The target is a 2,4'-dihydroxyacetophenone dioxygenase family protein from Streptomyces.

Target sequence: MVPPEIAVAAMPDDDRVWVPQAPNVWFRPLMFNTVTGQWCNLLKVTASGIVSRHRHPGVVFGYVVKGKWHYYEHDWVAEAGHFVYEPPGEIHTLAVPPDCDEMITFFNINGAMAYVDENGVQTGYEDTFTKIDMCRAHYEKVGLGGGYVDQFIR

Starting minibinder: DRRRREDDEEERKLYKRLRLAFKYLLIAFKILLKKLQELIDGGGGGDDDDYDDAVDKFKQALQNFINNAKMFNRVSKELIRFLRRKRRRRR

Co-folded model of the target and the binder:
């Protein structure tokens, strides 16, 4: 059976779609592939917000919709209109500059996220399935209903 | 000589990352000072909502400064470790 396509407004006028991930960090799901473990989301990060040090075992693609961000570990800054390719296995920490009020980037993530400490030892783990669980809990809490995420599951 | 070129490139990238981290730390500090001044100016004369708002903005600016200081610290540690490795290899 072939799963149905998805065509949705990525950023509707309903702030409840944004799922809290960490302080100053939210995600908006667009697609979860339960066969491959791939998922797509928009990531929203406000001034000086960070996505803690982590490794992706698979490839990550990004396209910057708004604002700018950089990795502690690299010397470049990604900004609106930029495409980013991240090879698997690199450890990085995403940060939004203090003079950037809001950053939004589309990410296609082809593997999990393994949070790591200073020595590279795993301290946390997220994947398509944990992200689905996060969405269900959040959408139930904010009144969209836990089943709201089902439209993105493939 | 290939090793020397690789060390020079790594050092160059680390220094560029350190300059970027320092730039952002300075911006965050400037914002922090601005919010501190606004708290001082508004904390004594406004209503309770104005005071609470100024306190919240100062707390957010302080946390933002701390985040950027952590970034600077991490890059600095990486440079120090690199220089130690480079120094040991000369011996």
């Amino acid at each position: 059976m072939v799963p149905p396509e998805i065509a949705v407004a990525a950023m509707p006028d309903d702030d409840r779609v944004w799922v809290p991930q960490a302080p100053n960090v939210w995600f908006r799901p667009l697609m979860f592939n339960t066969v491959t473990g791939q998922w797509c989301n928009l990531l929203k990060v406000t001034a000086s917000g960070i996505v803690s040090r982590h490794r992706h075992p698979g490839v990550v693609f990004g396209y910057v919709v708004k604002g700018k961000w950089h990795y502690y570990e690299h010397d470049w800054v990604a900004e609106a209109g930029h495409f980013v390719y991240e090879p698997p296995g690199e450890i990085h920490t995403l940060a939004v500059p203090p003079d950037c009020d809001e950053m939004i980037t589309f990410f296609n993530i082809n593997g999990a996220m393994a949070y790591v400490d200073e020595n590279g030892v795993q301290t946390g783990y997220e994947d398509t399935f944990t992200k689905i669980d996060m969405c269900r809990a959040h959408y139930e809490k904010v009144g969209l209903g836990g089943g709201y995420v089902d439209q993105f599951i493939r | 000589d290939r090793r020397r070129r690789e060390d020079d490139e790594e050092e160059r990238k680390l220094y560029k990352r350190l300059r970027l981290a320092f730039k952002y730390l300075l911006i965050a500090f400037k914002i922090l000072l601005k919010k501190l001044q606004e708290l001082i100016d508004g904390g004594g004369g406004g209503d309770d909502d104005d005071y609470d708002d100024a306190v919240d903005k100062f707390k957010q600016a302080l946390q933002n400064f701390i985040n950027n200081a952590k970034m600077f610290n991490r890059v600095s540690k990486e440079l120090i470790r690199f220089l130690r490795r480079k120094r040991r290899r000369r011996r």

No experiment stands behind the structures or binding outcomes here; all are predictions.

## Mutant 1

Problem: Suppose we introduce Lys16His into the binder's first helix. What happens to binding?

Solution: Predicted binding decreases. Lys16 rests against target Asp75, which histidine only grazes. A long, positive side chain probably suits this acidic neighbour better. The starting design remains the incumbent.

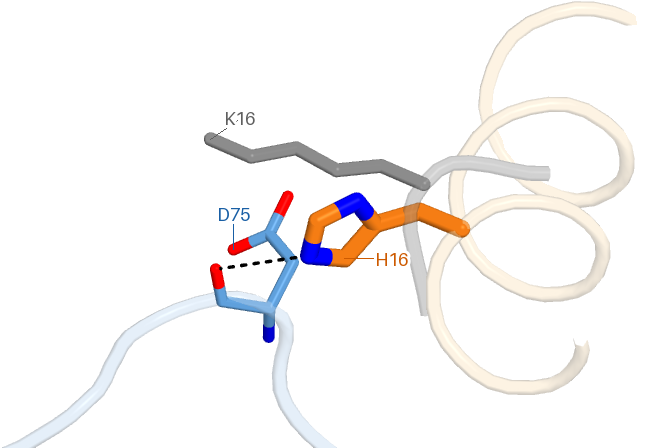
Lys16His beside target Asp75, with the old side chain gray, the new one orange and the target blue. Dashes in these pictures mark polar contacts in a single prediction; a bond that most other predictions lack is treated as absent in the text.

## Mutant 2

Problem: Should Arg17Phe be considered a downgrade from the incumbent?

Solution: Yes, a predicted downgrade. Arg17 hydrogen-bonds to the backbone of target Tyr72 and Glu73 and lies along Glu73, His74 and Asp75. Phenylalanine's side chain cannot donate these bonds and touches only Tyr72. New contacts from binder Leu20 and Tyr24 apparently do not compensate.

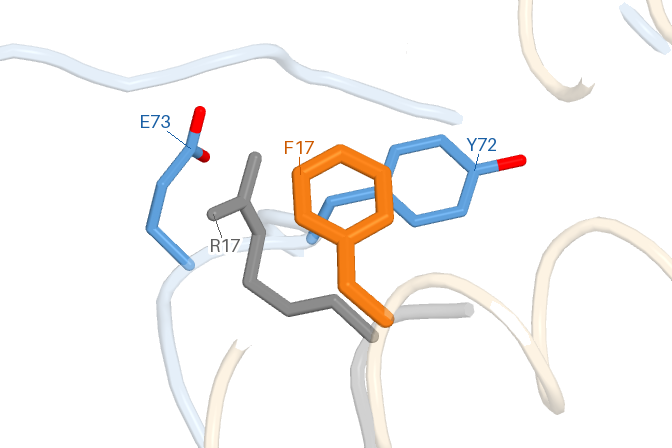
Arg17Phe near target Tyr72 and Glu73, with the old binder laid onto the new pose.

## Mutant 3

Problem: Does Arg17Tyr/Gln60His/Asn68Trp/Arg74Ile compromise binding?

Solution: Yes, predicted binding is severely compromised, and no reliable bound arrangement emerges. The changes remove side chains that hydrogen-bond to the target: Arg17 to the Tyr72 and Glu73 backbone, Asn68 to Ser48, and Arg74 to Thr93. No single change can be blamed.

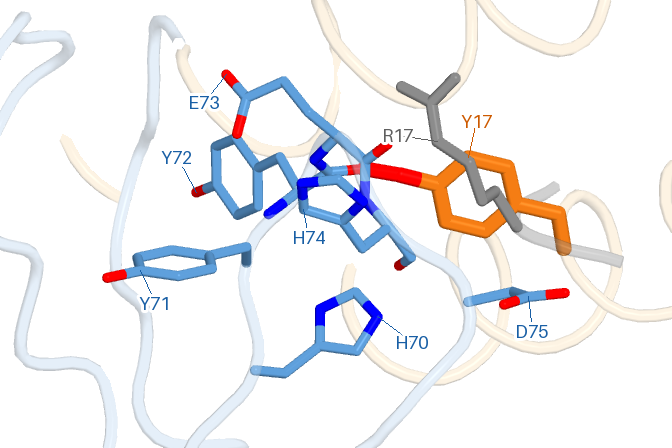
Arg17Tyr beside the target stretch from His70 to Asp75.

## Mutant 4

Problem: Can we order Ile27Met without worrying about losing binding?

Solution: No, binding is expected to drop. Methionine keeps this first-helix position's contact with target Pro98 and also reaches Asp99. Elsewhere, binder Asn64 gains hydrogen bonds while Asn68 and Met71 lose contact with target Pro98 and His70, respectively. This mixed exchange does not clearly explain the drop.

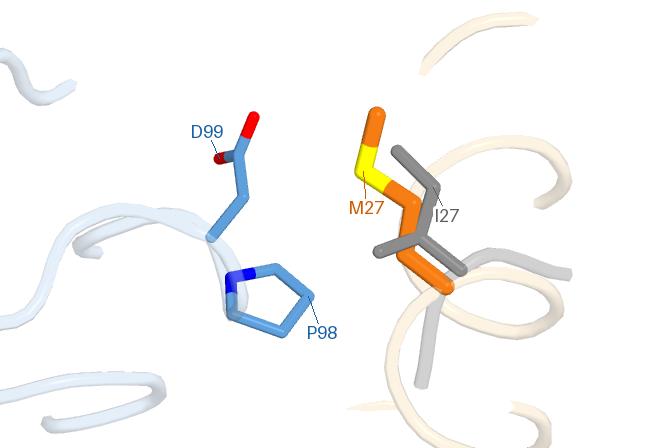
Ile27Met with target Pro98 and Asp99.

## Mutant 5

Problem: How does Lys16Pro compare with the incumbent?

Solution: It is predicted to underperform. Proline still touches target Asp75, so the contacts offer no explanation. Losing the positive charge may matter, as may proline's tendency to disturb a helix.

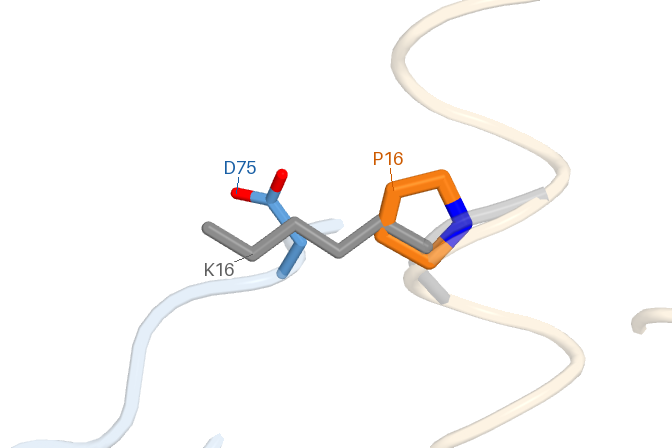
Lys16Pro beside target Asp75.

## Mutant 6

Problem: What happens to binding if we introduce Met71Phe in the second helix?

Solution: Predicted binding increases, and this mutant becomes the incumbent. Both side chains lie against target His70 and Tyr72, but a rigid aromatic ring plausibly fits those rings better than flexible methionine. Binder Arg74 also gains a salt bridge to target Glu73, while binder Leu20 loses contact with His70.

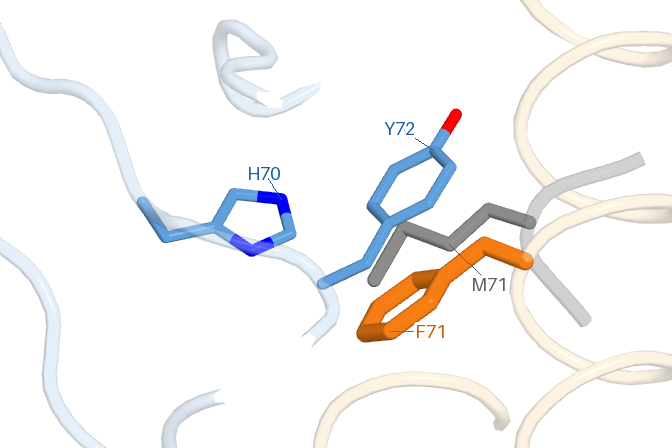
Met71Phe with target His70 and Tyr72.

## Mutant 7

Problem: Is Ala28Glu a downgrade from the incumbent, which now carries Phe71?

Solution: Yes, a large predicted downgrade, with no dependable placement on the target. Ala28, in the first helix, sits against target Pro98. Glutamate probably brings too much bulk, along with a charge, to this nonpolar contact.

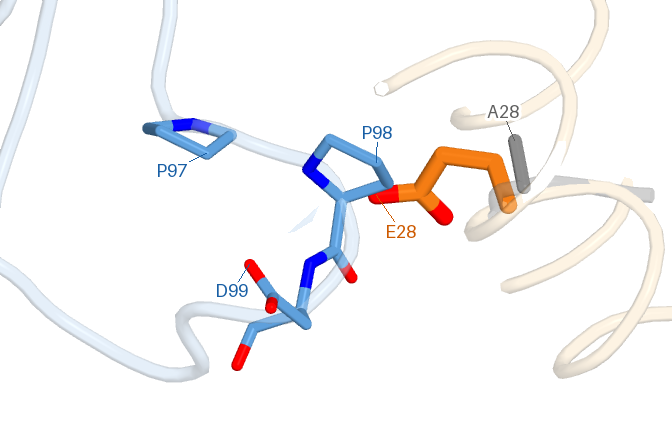
Ala28Glu laid onto the earlier pose, near target Pro97, Pro98 and Asp99.

## Mutant 8

Problem: Does Ala28Phe compromise binding?

Solution: Yes, predicted binding falls sharply, and the binder again has no convincing docked position. Phenylalanine is nonpolar like alanine, which suggests that the limit beside target Pro98 is space.

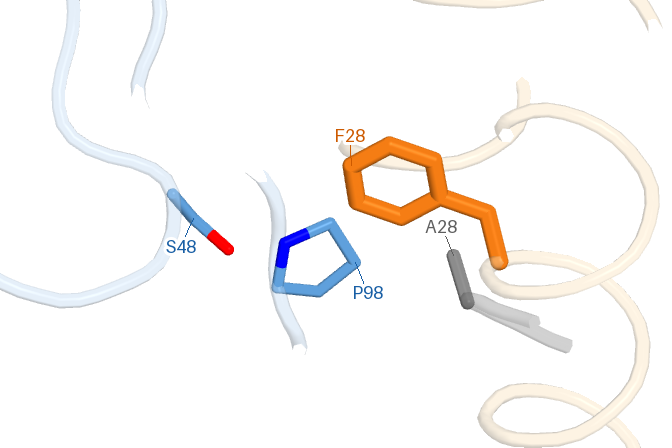
Ala28Phe near target Ser48 and Pro98.

## Mutant 9

Problem: Can we order Asn64Phe and expect to keep binding?

Solution: No, predicted binding drops steeply. Asn64, in the second helix, lies against target Ser48, whereas the mutant yields no trustworthy complex to inspect. A large ring without a polar group may suit this loop poorly.

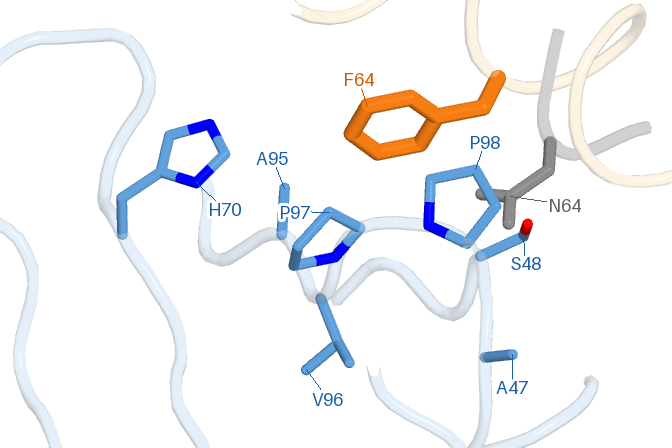
Asn64Phe among target Ala47, Ser48, His70 and Ala95 through Pro98.

## Mutant 10

Problem: How does Tyr24Phe fare against the incumbent?

Solution: The prediction is a near match, and the incumbent stays. Either ring, projecting from the first helix, meets target His70, Pro97 and Pro98. The ring seems to do the work, leaving the hydroxyl dispensable.

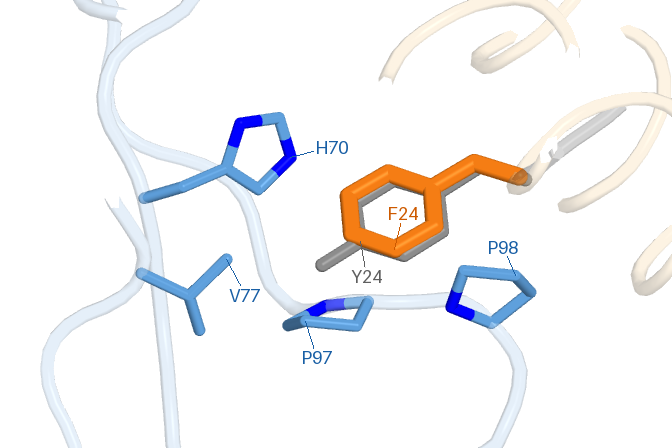
Tyr24Phe with target His70, Val77, Pro97 and Pro98.

## Mutant 11

Problem: Suppose we introduce Lys13Asn/Asn64Tyr/Asn68Tyr/Arg74Gln. What happens to binding?

Solution: Predicted binding decreases. Both tyrosines reach target Pro97 and Pro98; Tyr64 hydrogen-bonds to the target's Ala47 backbone, and Tyr68 to its His70 and the Val96 backbone. However, Gln74 gives up arginine's salt bridge to target Glu73 and hydrogen bond to Thr93, and only brushes Tyr72. Binder position 13 stays peripheral. Added contacts do not guarantee improvement, and the cause here cannot be isolated.

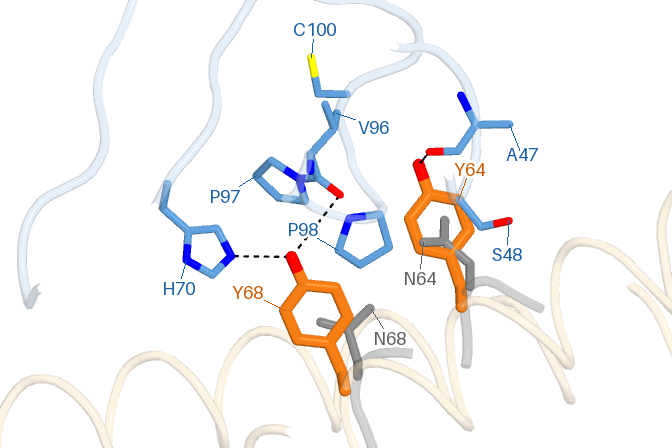
Asn64Tyr/Asn68Tyr near target Ala47, Ser48, His70 and Val96 through Pro98.

## Mutant 12

Problem: Should Tyr24Thr/Ile27Lys/Ile31Arg/Phe71Asn count as a downgrade?

Solution: Yes, it is a predicted downgrade. Neither Thr24 nor Asn71 keeps its predecessor's contact with target His70, and Lys27 retains target Pro98 but not Asp99. The binder shifts, and its Arg17 loses the bond to the target's Tyr72 backbone. Arg31 gains a hydrogen bond to the target's Pro98 backbone and a salt bridge to Asp101, but such gains apparently cannot offset the losses.

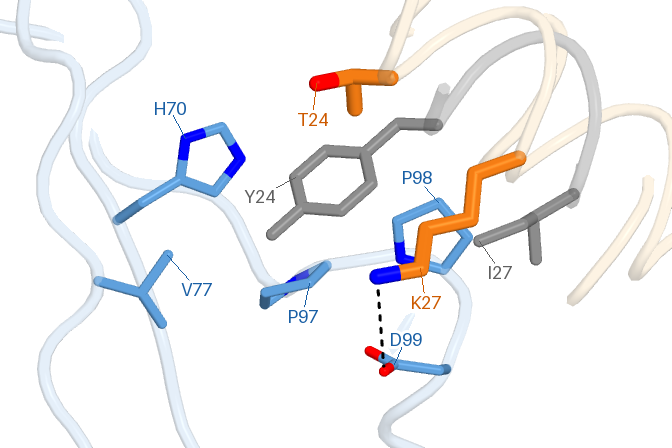
Tyr24Thr/Ile27Lys near target His70, Val77 and Pro97 through Asp99.

## Mutant 13

Problem: Does Tyr24Phe/Ile31Val/Gln60Asp/Asn67Asp compromise binding?

Solution: Yes, modelled binding is compromised. Phe24 keeps the ring contacts and Val31 stays marginal. On the second helix, Asp60 loses glutamine's hydrogen bond to target Asn24, and Asp67 loses asparagine's to the target's Ser48 backbone. Since Tyr24Phe alone is neutral, these amide-to-acid swaps are the likelier causes.

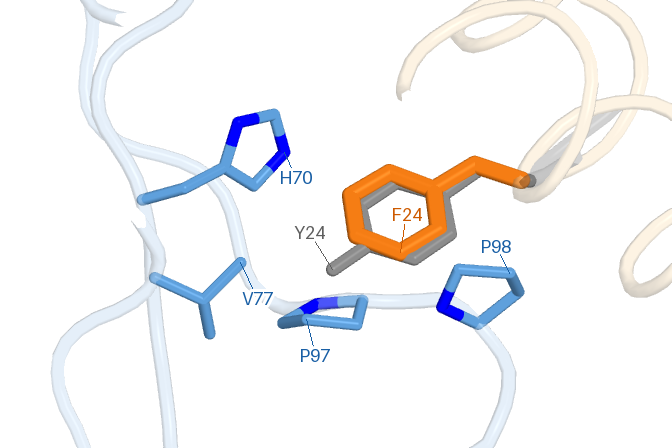
Tyr24Phe beside target His70, Val77, Pro97 and Pro98.

## Mutant 14

Problem: Can we order Asn64Ser without sacrificing binding?

Solution: Yes, binding is predicted to hold about steady, though the change is not kept. Serine gives up contact with target Ser48 and just skims Pro98, while binder Asn67 gains a backbone hydrogen bond with target Tyr72. Asparagine therefore seems nonessential at position 64.

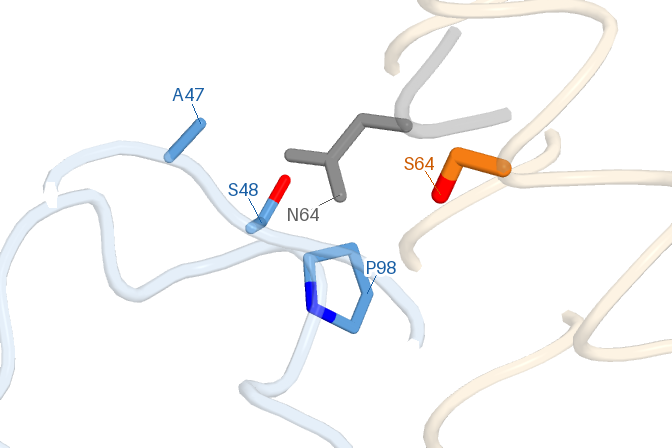
Asn64Ser near target Ala47, Ser48 and Pro98.

## Mutant 15

Problem: How does Ala28Trp measure up to the incumbent?

Solution: It is predicted to underperform by a wide margin. Tryptophan still touches target Pro98, but binder Ile27 loses target Asp99, and the hydrogen bond to the target's Ser48 backbone passes from binder Asn67 to Asn64. These rearrangements look modest for such a loss, although crowding would fit all the larger residues tried here.

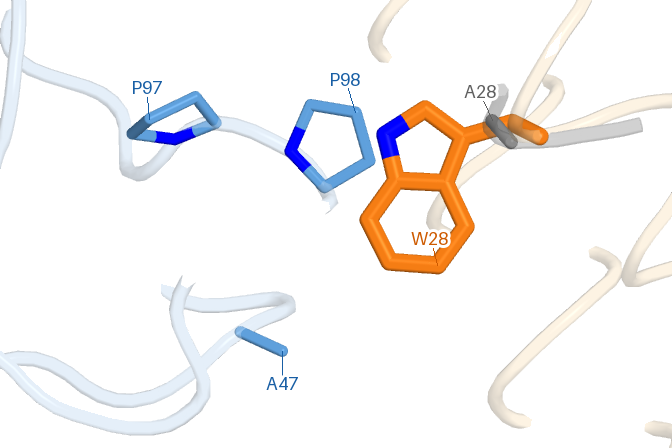
Ala28Trp near target Ala47, Pro97 and Pro98.

## Mutant 16

Problem: What happens to binding with Arg17Asp/Ile27Trp/Gln63Arg/Arg74Asp?

Solution: Predicted binding decreases greatly, leaving no credible bound structure. In the incumbent, Arg17 lies along target Glu73 through Asp75, and Arg74 pairs with Glu73. Aspartates there plausibly repel this acidic loop, though the other changes may contribute.

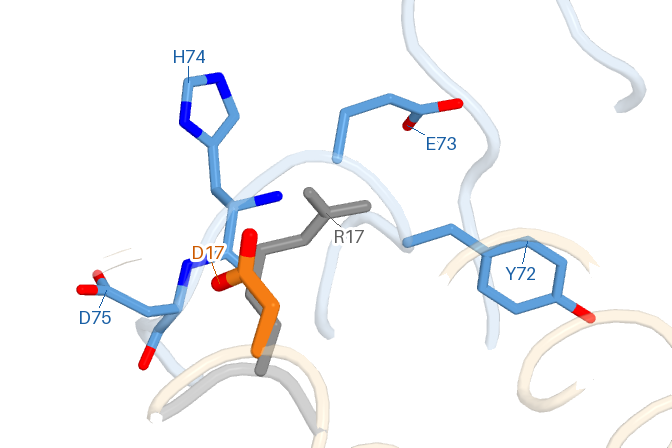
Arg17Asp laid onto the earlier pose, beside target Tyr72 through Asp75.

## Mutant 17

Problem: Is Lys16Arg/Tyr24Phe/Gln60Asp/Arg74Met a downgrade from the incumbent?

Solution: No, it is a predicted upgrade, and all four changes carry forward. Arg16 adds a salt bridge to target Asp75, and Phe24 preserves the ring contacts. Asp60 hydrogen-bonds to target Asn24 and Ser48, where glutamine bonds only to Asn24. Met74 stays against target Tyr72, giving up the bonds to Glu73 and Thr93 but removing a positive charge near target Arg53. Binder Lys13 also engages target His74 and Asp75.

Better charge matching may explain the gain, but no change earns the credit alone. Asp60 makes neither bond in mutant 13, so its surroundings appear to matter.

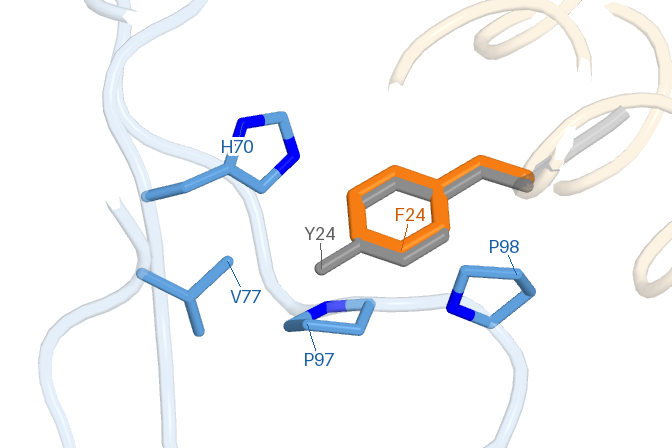
Tyr24Phe among target His70, Val77, Pro97 and Pro98.

## Mutant 18

Problem: Does Arg17Leu/Ile27Lys/Ala28Glu/Asp60Glu compromise the new incumbent's binding?

Solution: Yes, predicted binding suffers badly, and the binder's placement becomes uncertain. Leucine cannot reproduce Arg17's bond to the target's Tyr72 backbone, Lys27 and Glu28 put charges at positions facing target Pro98, and Glu60 lengthens a hydrogen-bonding side chain. Ala28Glu, very damaging alone in mutant 7, could account for much of the loss.

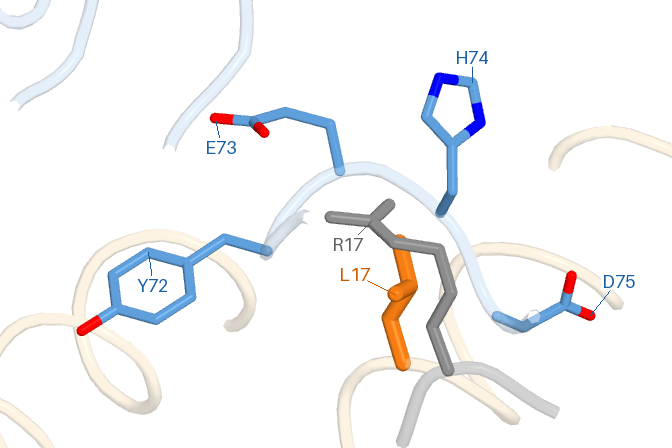
Arg17Leu beside target Tyr72 through Asp75.

## What the target wants

The best design is mutant 17, carrying Lys16Arg/Tyr24Phe/Gln60Asp/Met71Phe/Arg74Met. It is predicted to bind far better than the starting design, with a confidently modelled interface.

Final sequence: DRRRREDDEEERKLYRRLRLAFKFLLIAFKILLKKLQELIDGGGGGDDDDYDDAVDKFKDALQNFINNAKFFNMVSKELIRFLRRKRRRRR

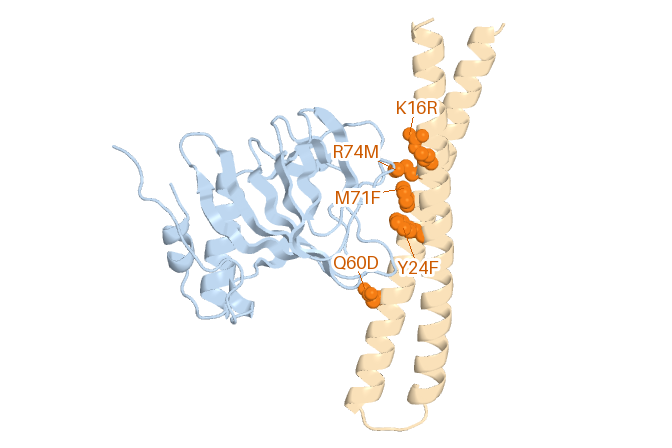
The final complex, with the target pale blue, the binder pale orange and the changed side chains as orange spheres.

On the binder's first helix, the predictions favor long, positive side chains facing the target's acidic loop from Tyr72 to Asp75: arginine at 17, and arginine or lysine at 16. Around target Pro98, they favor tyrosine or phenylalanine at binder position 24, isoleucine at 27 and a small alanine at 28.

On the second helix, they favor phenylalanine at 71 against target His70 and Tyr72, the only change that helps when made alone. Near target Asn24 and Ser48, they favor polar binder residues: asparagine at 67, asparagine or serine at 64, and aspartate at 60 within the best combination. That combination also places an uncharged methionine at 74, against target Tyr72.

The predictions argue against enlarging binder Ala28, replacing Arg17, putting histidine or proline at 16, or placing phenylalanine at 64. They also disfavor combinations that strip away the aromatic rings at 24 and 71 or turn acidic side chains toward the target's acidic loop.